# Nanobody design against a cyanobacterial DUF5678 protein

The target was a DUF5678 domain-containing protein from Cyanobacteriota, and the sequence used may represent one domain of it. Its binding site spanned a helix, the edge of a β-sheet and the neighbouring loops.

Target sequence: MSKLMTFEEMKQLYPGEWLLIAYKNLDEQMQVIDGEVLAHSADQSDIYEVLSSIPEQPLAIEYVGKFTLVKSISRTC

Starting binder, a 122-residue nanobody (VHH): QVQLVESGGGLVQAGGSLRLSCAASGFTVSDSLMAWFRRAPGKEREFVAAIVGDDGRTFYTDSVKGRFTISRDHAKNTVSLQMNSLRPEDTAVYYCAAGLRTREYSYVLQYWGQGTRVTVSA

This is the structural model for those sequences.
């Protein structure tokens, strides 16, 4: 239906943003395969403000990096 | 194997305080998104507060800002909600929820406790 989006599409559409996702499918490592993006913002706090008004459903909160957040190894300090 | 167990609910008069605790097993609280939600009678479950992973940033719904404080204790693997200046509208079953980290900055909210009841009398 409209708004169902793969995580790869989300990365292309929303680089550098936090996403609130109503996920549909998860892989074996519990990573989002696809879902509906309910909110997106460069500011993480905006996600939690939206969360206050979201009906009960399967949810994920994800940051998508500008290029590849997976390569952001610096958090391993 | 993942479990969340809430405790600390009860009856309290308006203006009073209560501290909820959520004991986590099967994962590390400090790596996770930890949150409190609540369900008032006849309503859907609503977000109350969260404390998130790496840097421990906190987020609150507007109606509890300045009154509630979420915190975590790495050594005990618990998350707590200190509730001050309680009002009758805070009456609800409070649920602890966890989003385990699945990739860097990725939290899938999938684990929920059974809830602890808080009643605030006028």
């Amino acid at each position: 239906m409209s708004k169902l989006m793969t995580f790869e599409e989300m990365k292309q559409l929303y680089p550098g943003e936090w996403l609130l996702i109503a996920y549909k499918n998860l892989d074996e490592q519990m990573q989002v395969i696809d879902g509906e993006v309910l909110a997106h913002s460069a500011d993480q706090s905006d996600i939690y403000e939206v969360l206050s008004s979201i009906p009960e459903q399967p949810l994920a909160i994800e940051y998508v990096g500008k290029f590849t957040l997976v390569k952001s190894i610096s958090r391993t300090c | 194997q993942v479990q969340l167990v809430e405790s600390g609910g009860g009856l309290v008069q308006a203006g009073g305080s209560l501290r909820l605790s959520c004991a986590a097993s099967g994962f590390t609280v400090s790596d996770s998104l930890m949150a409190w939600f609540r369900r008032a009678p006849g309503k859907e479950r609503e977000f109350v507060a969260a404390i998130v992973g790496d840097d421990g940033r906190t987020f609150y719904t507007d109606s509890v800002k300045g009154r509630f404080t979420i915190s975590r204790d790495h050594a005990k693997n618990t998350v707590s909600l200190q509730m001050n200046s309680l009002r009758p509208e805070d009456t609800a079953v409070y649920y602890c929820a966890a989003g385990l980290r699945t990739r860097e900055y990725s939290y899938v909210l999938q684990y929920w406790g059974q809830g602890t009841r808080v009643t605030v009398s006028a």

Every structure and effect on binding described here came from computation, not experiment. Residues are numbered sequentially along each chain, not by an antibody scheme.

In the starting model, the binder's CDR3 made backbone hydrogen bonds to the target strand carrying Leu59, Ile61 and Tyr63. Side chains from CDR1, CDR2 and the framework gathered around Tyr48 on the target helix, and framework arginines paired with target Glu56. Each mutant was made from the best design so far.

1. The first mutant had phenylalanine in place of Leu109, a CDR3 residue whose backbone paired with that of target Leu59. This binder was predicted to underperform the starting design and was dropped. Phe109 kept the backbone hydrogen bond and added nothing, so the contacts did not explain the decline.

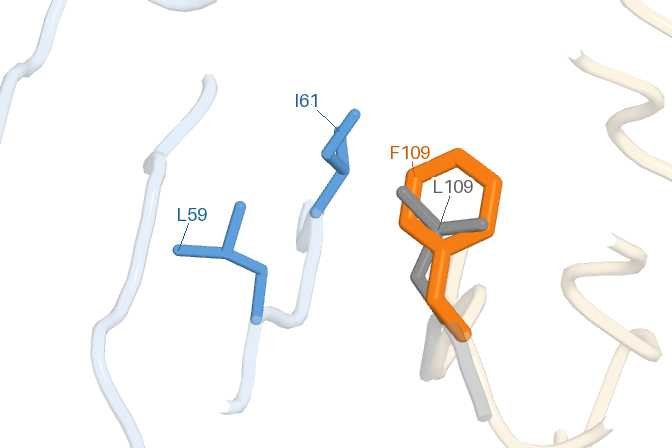
Phenylalanine (orange) in place of the binder's Leu109 (gray), with target Leu59 and Ile61 (blue). Dashes in these pictures mark polar contacts in a single prediction; a bond that most other predictions lack is treated as absent in the text.

2. This mutant put asparagine in place of Arg103 and lysine in place of Ser106, both in CDR3. Arg103 had touched target Phe7, hydrogen-bonded to Gln31 and formed a salt bridge with Glu62, to which Ser106 also hydrogen-bonded. The binder was computed to be far looser than the starting design. It could not be placed reliably on the target. Disturbing both partners of Glu62 may have been responsible, even though lysine offered a replacement positive charge.

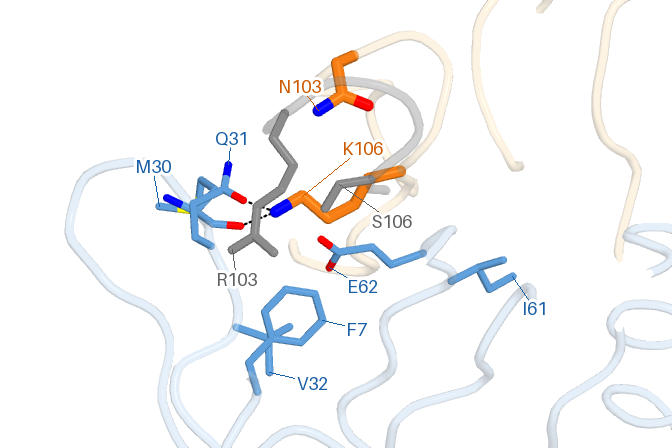
Asparagine in place of Arg103 and lysine in place of Ser106, near target Phe7, Gln31 and Glu62.

3. Isoleucine went in place of Leu33 in CDR1, and tyrosine in place of Phe59 in CDR2. Leu33 had lain against target Tyr48 and Ile61, and Phe59 against target Gln44, Ser45 and Tyr48. The pair weakened predicted binding and was discarded. Ile33 no longer reached Tyr48, and Tyr59 lost Gln44. Poorer coverage of the helix was a plausible cause, though this mutant could not separate the swaps.

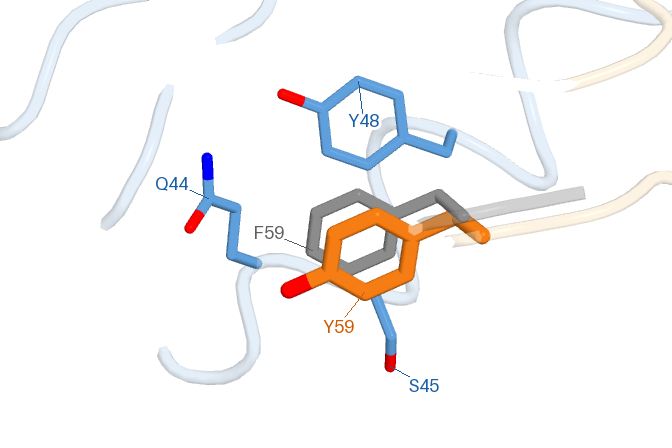
Tyrosine in place of Phe59, with target Gln44, Ser45 and Tyr48.

4. Methionine in place of Phe59 was combined with isoleucine in place of Arg103. The phenylalanine had rested on the target helix, while the arginine engaged target Phe7, Gln31 and Glu62. The change seemed to hurt badly in the model. No trustworthy arrangement of the complex emerged, perhaps because an aromatic contact and a salt bridge were removed from separate parts of the interface at once.

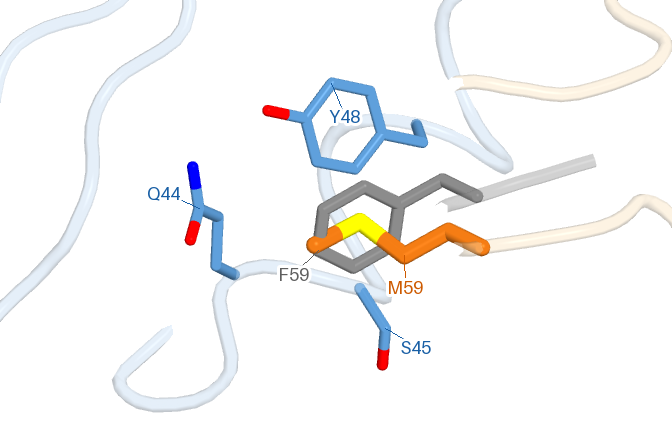
Methionine in place of Phe59, with target Gln44, Ser45 and Tyr48.

5. In CDR3, alanine went in place of Val108 and isoleucine in place of Leu109. Val108 had touched target Tyr23 and Leu26, and Leu109 had paired with the backbone of target Leu59. Predicted affinity rose, and both swaps were carried forward. Ala108 still touched Leu26, while Ile109 kept the strand pairing and added a backbone hydrogen bond to Tyr23. The smaller residue at 108 may have let the loop settle closer, but neither swap was tested alone.

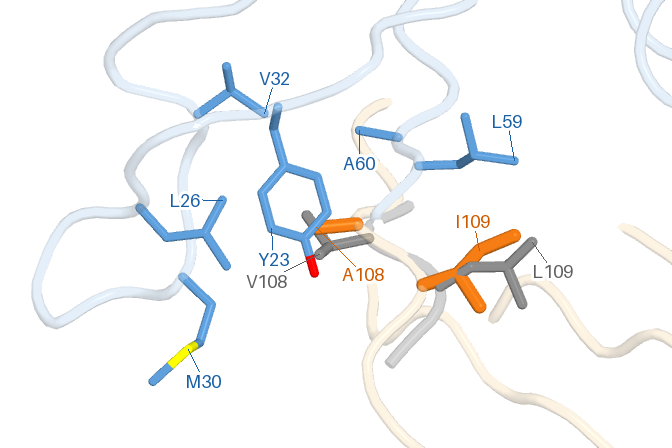
Alanine in place of Val108 and isoleucine in place of Leu109, near target Tyr23, Leu26 and Leu59.

6. This CDR2 mutant had glycine in place of Asp54, which had no stable contact with the target, and leucine in place of Phe59, which covered target Gln44, Ser45 and Tyr48. It was predicted to fall far short of the best design so far, and its position on the target was uncertain. Leucine may have been a poor substitute for a flat ring, or glycine may have made the loop too flexible.

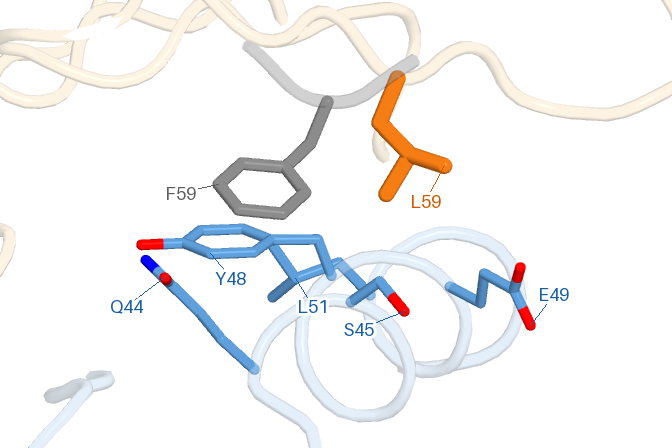
Leucine in place of Phe59, beside target Gln44, Ser45, Tyr48 and Glu49.

7. Proline went in place of Thr102, a CDR3 residue that leaned on target Met30. The binder was computed to be looser than the best design so far, and the swap was not kept. Pro102 touched target Gln31 instead, and the binder's Arg103 lost its own packing against that residue. In this version of the loop, proline may have shifted its neighbour unfavourably.

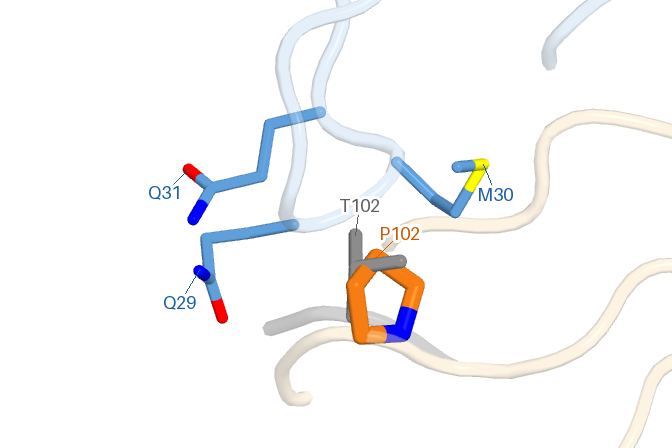
Proline in place of Thr102, beside target Gln29, Met30 and Gln31.

8. Alanine went in place of Gln110, another CDR3 residue in contact with target Met30. The swap strengthened predicted binding and joined the best design so far. Ala110 only grazed target Tyr23, Leu26 and Met30, but the binder's Tyr111 now lay against Met30. Trimming the polar side chain probably made room for the aromatic ring, a good partner for methionine.

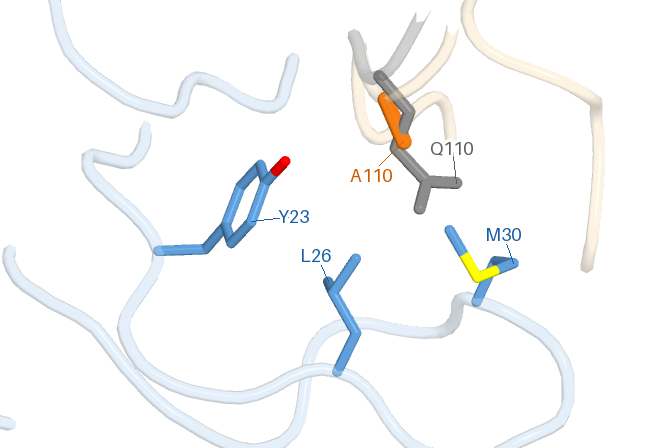
Alanine in place of Gln110, near target Tyr23, Leu26 and Met30.

9. This mutant had prolines in place of Thr102 and Glu104. By then Thr102 rested on target Gln31, while Glu104 only brushed target Tyr63. The change seemed to help in the model, and both prolines were kept. Pro102 stayed on Gln31, and Pro104 made no lasting contact. The binder's Arg103 regained its salt bridge to target Glu62, which had lapsed along the way, although Leu33 lost target Ile61. Prolines restrict the backbone and may have held the arginine between them in position. Since Pro102 alone had been unfavourable earlier, its effect may have depended on Pro104 or Ala110.

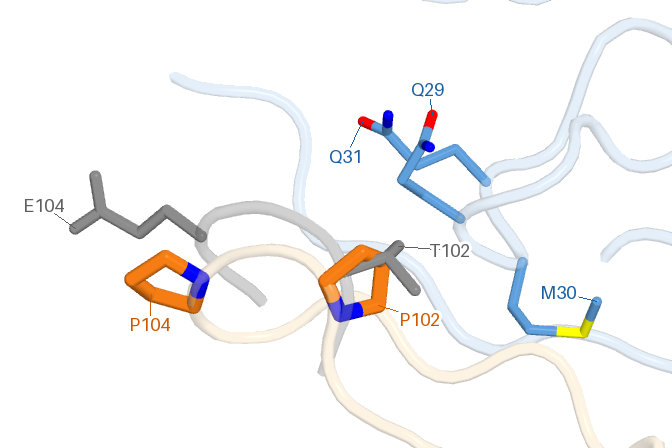
Prolines in place of Thr102 and Glu104, with target Gln29, Met30 and Gln31.

10. Aspartate in place of Ser106 came with phenylalanine in place of Tyr107. Ser106 had hydrogen-bonded to target Glu62, and Tyr107 had paired with the backbone of target Ile61. Predicted affinity fell sharply, and the model gave no dependable binding geometry. Repulsion between the new aspartate and Glu62 was a likely contributor, though loss of the tyrosine hydroxyl could also have mattered.

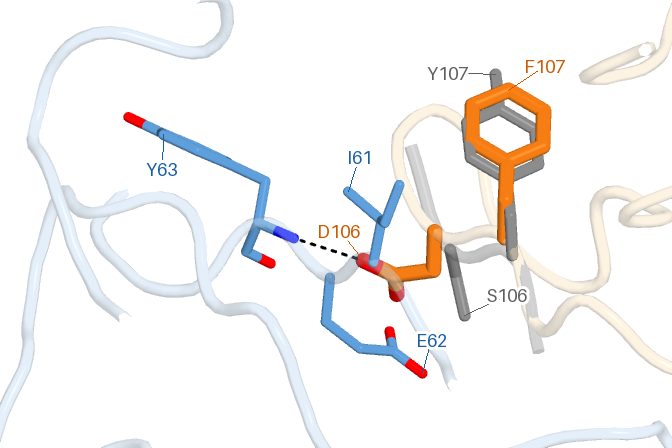
Aspartate in place of Ser106 and phenylalanine in place of Tyr107, along target Ile61, Glu62 and Tyr63.

11. Isoleucine went in place of Ala108, which at this stage touched target Tyr23 and Leu26. This binder was predicted to underperform the best design so far by a wide margin. Ile108 additionally reached target Met30, and the binder's Pro102, Arg103 and Ile109 all gained packing. However, framework Glu44 and Arg45 lost their hydrogen bonds to target Glu56. The bulkier side chain may have tilted the binder away from that loop, at a cost the extra packing did not repay.

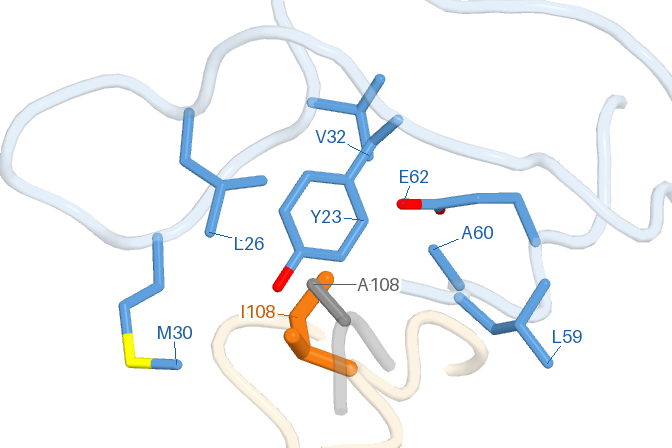
Isoleucine in place of Ala108, among target Tyr23, Leu26, Met30 and Val32.

12. This mutant put tyrosine in place of Ala50 in CDR2 and phenylalanine in place of Ala108. Ala50 had sat against target Tyr48, and Ala108 against target Tyr23 and Leu26. The binder was computed to be far looser than the best design so far, with no well-defined placement. Both alanines were already within touching distance of the target, so large rings probably overfilled one or both sites.

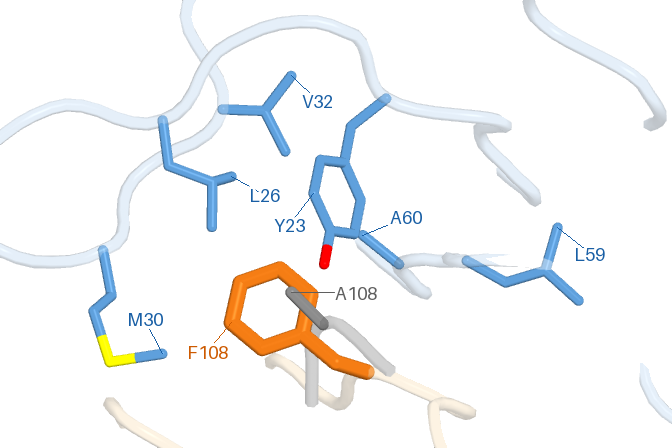
Phenylalanine in place of Ala108, among target Tyr23, Leu26, Met30 and Val32.

13. Tyrosine went in place of Arg57 in CDR2, and methionine in place of Tyr107. Arg57 had only skimmed target Gln44 and Ser45, whereas Tyr107 paired with the backbone of target Ile61. Together the swaps greatly weakened predicted binding, leaving the complex too uncertain to read contacts from. Methionine can make the same backbone bond, so any cost at 107 presumably came from the side chain, whose ring may have steadied the loop.

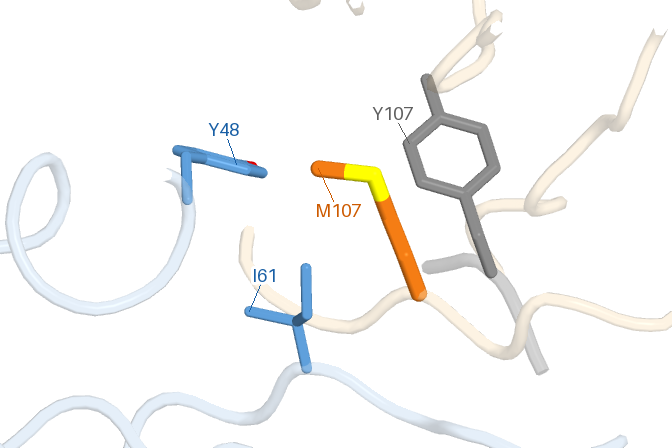
Methionine in place of Tyr107, near target Tyr48 and Ile61.

14. Tyrosine in place of Phe59 was paired with isoleucine in place of Tyr107. The old residues had met the target helix and the backbone of target Ile61, respectively. The change seemed to hurt severely in the model, which found no convincing way to seat the binder. Every mutant that replaced Tyr107 had fared badly, suggesting a need for tyrosine there, although each also carried another swap.

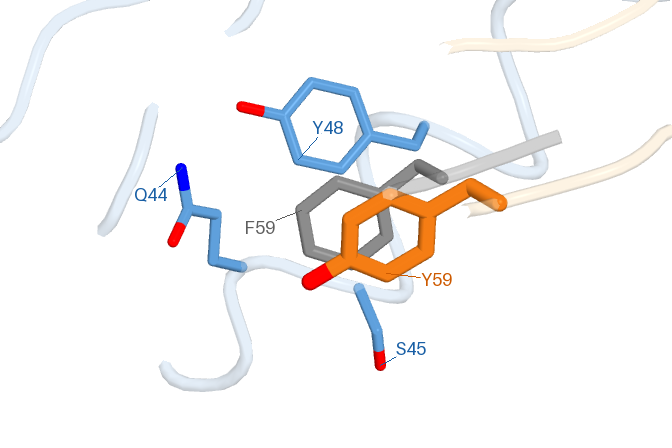
Tyrosine in place of Phe59, beside target Gln44, Ser45 and Tyr48.

15. Methionine went in place of Leu33, which touched target Tyr48, and histidine in place of Ser106, which hydrogen-bonded to target Glu62. Expected affinity fell steeply. Met33 made only glancing contact with target Tyr48 and Ile61. His106 kept the hydrogen bond and pressed against Glu62, but the binder's Arg103 lost both that glutamate and target Phe7, and Arg45 lost its hydrogen bond to target Glu56. Histidine may have crowded out Arg103, with looser packing at position 33 possibly adding to the cost.

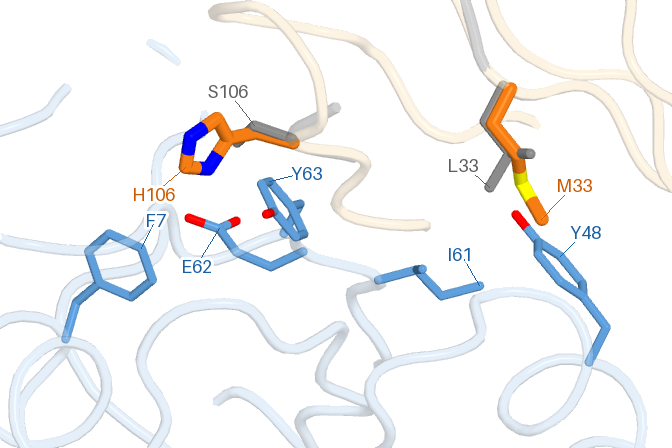
Methionine in place of Leu33 and histidine in place of Ser106, with target Phe7, Tyr48, Ile61 and Glu62.

16. This mutant had isoleucine in place of Phe59 and valine in place of Ile109. Phe59 had covered the target helix, and the backbone of Ile109 had bonded to target Tyr23 and Leu59. The binder was predicted to do far worse than the best design so far, and its orientation was unresolved. As with methionine and leucine at 59, the missing ring was a reasonable suspect, but the accompanying swap could not be excluded.

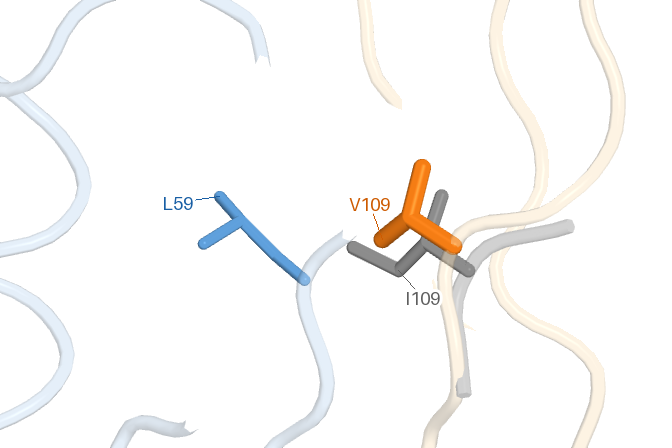
Valine in place of Ile109, next to target Leu59.

17. Serine went in place of Arg103, which lay against target Phe7 and formed the salt bridge with target Glu62. The binder was computed to be much looser than the best design so far. Ser103 made no persistent contact with the target. This single swap isolated the value of the arginine, probably because serine had neither the reach to meet Phe7 nor the charge to complement Glu62.

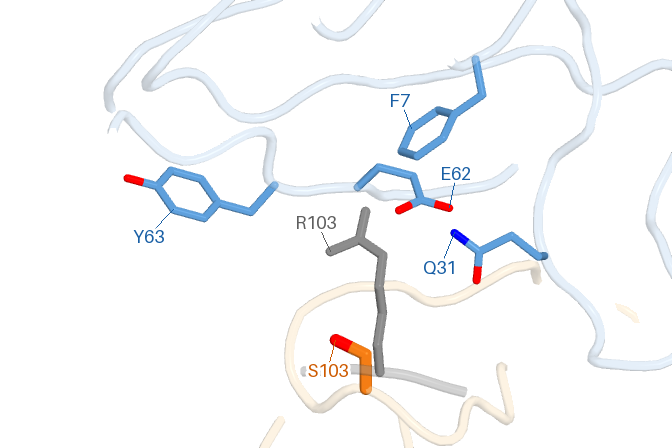
Serine in place of Arg103, with target Phe7, Gln31, Glu62 and Tyr63.

18. Tyrosine went in place of Phe59 on its own, where the ring touched target Gln44, Ser45 and Tyr48. The swap left predicted binding about as it was, and phenylalanine was retained. Tyr59 kept the packing and added a hydrogen bond to Gln44, while the binder's Asp62 came close to the like-charged target Glu49. These effects may have cancelled. The result also pointed to Ile33 and Ile107 as the likelier liabilities in mutants 3 and 14, although mutant 3 had a different CDR3.

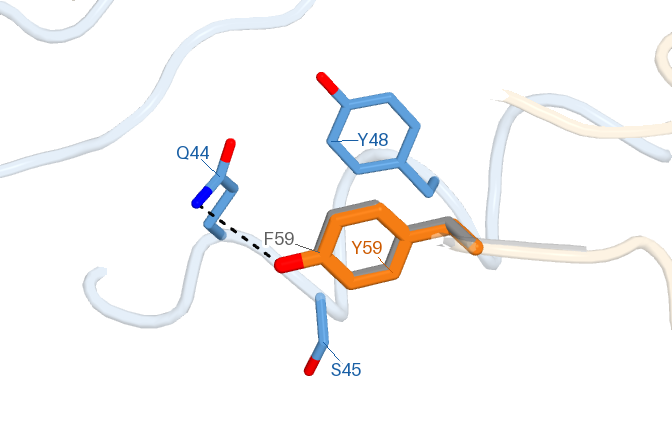
Tyrosine in place of Phe59, facing target Gln44, Ser45 and Tyr48.

19. Threonine went in place of Val52 in CDR2, and asparagine in place of Ser106. Val52 had packed against target Tyr48, and Ser106 had hydrogen-bonded to target Glu62. The change seemed to hurt greatly in the model. Thr52 only brushed target Gln44 and Tyr48, and Asn106 touched Glu62 without a hydrogen bond. Weaker nonpolar packing, the lost bond or both probably outweighed a new contact between the binder's Arg103 and target Gln31.

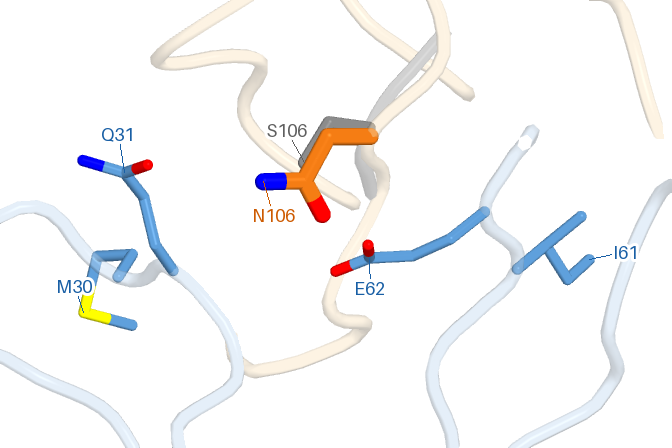
Asparagine in place of Ser106, near target Met30, Gln31, Ile61 and Glu62.

The best design overall was mutant 9, with prolines in place of Thr102 and Glu104, alanines in place of Val108 and Gln110, and isoleucine in place of Leu109. It was predicted to bind far better than the starting design, and its interface was modelled with moderate confidence.

Final sequence: QVQLVESGGGLVQAGGSLRLSCAASGFTVSDSLMAWFRRAPGKEREFVAAIVGDDGRTFYTDSVKGRFTISRDHAKNTVSLQMNSLRPEDTAVYYCAAGLRPRPYSYAIAYWGQGTRVTVSA

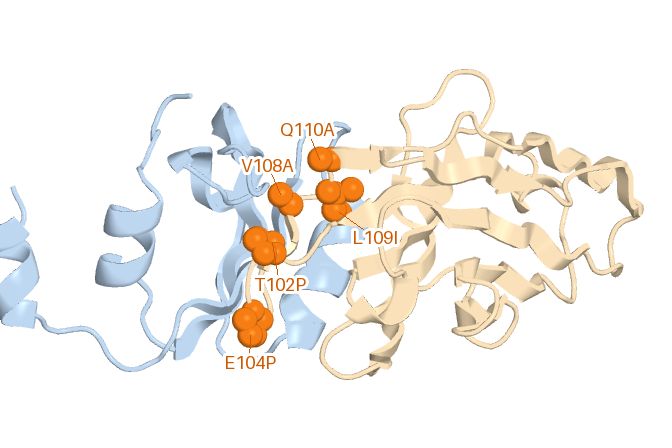
The whole final complex, with the target pale blue, the binder pale orange and the side chains that differ from the start as orange spheres.

Against this target, the predictions favoured a CDR3 that paired with the exposed strand through the backbones of Tyr105, Tyr107 and Ile109, with the Tyr105 ring against target Trp18 and Tyr63. The clearest side-chain requirement was the long, positive Arg103, reaching target Phe7 and Glu62, and the small hydroxyl side chain of Ser106 appeared to suit the same glutamate. Alanines were favoured at 108 and 110, leaving Tyr111 to meet target Met30, and prolines at 102 and 104 were favoured as a pair.

On the helix, the preferred design surrounded target Tyr48 with nonpolar Leu33, Phe47, Ala50 and Val52 and an aromatic ring at 59, where phenylalanine and tyrosine performed alike. Framework Arg39 and Arg45 paired with target Glu56, and Thr61 hydrogen-bonded to target Ser52, though these positions were never varied. The predictions argued directly against bulk at 108, phenylalanine at 109 and shortening Arg103 to serine. Less directly, through double mutants, they argued against larger or charged residues at 106, a non-aromatic residue at 59, replacing Tyr107 and disturbing the nonpolar cluster around target Tyr48.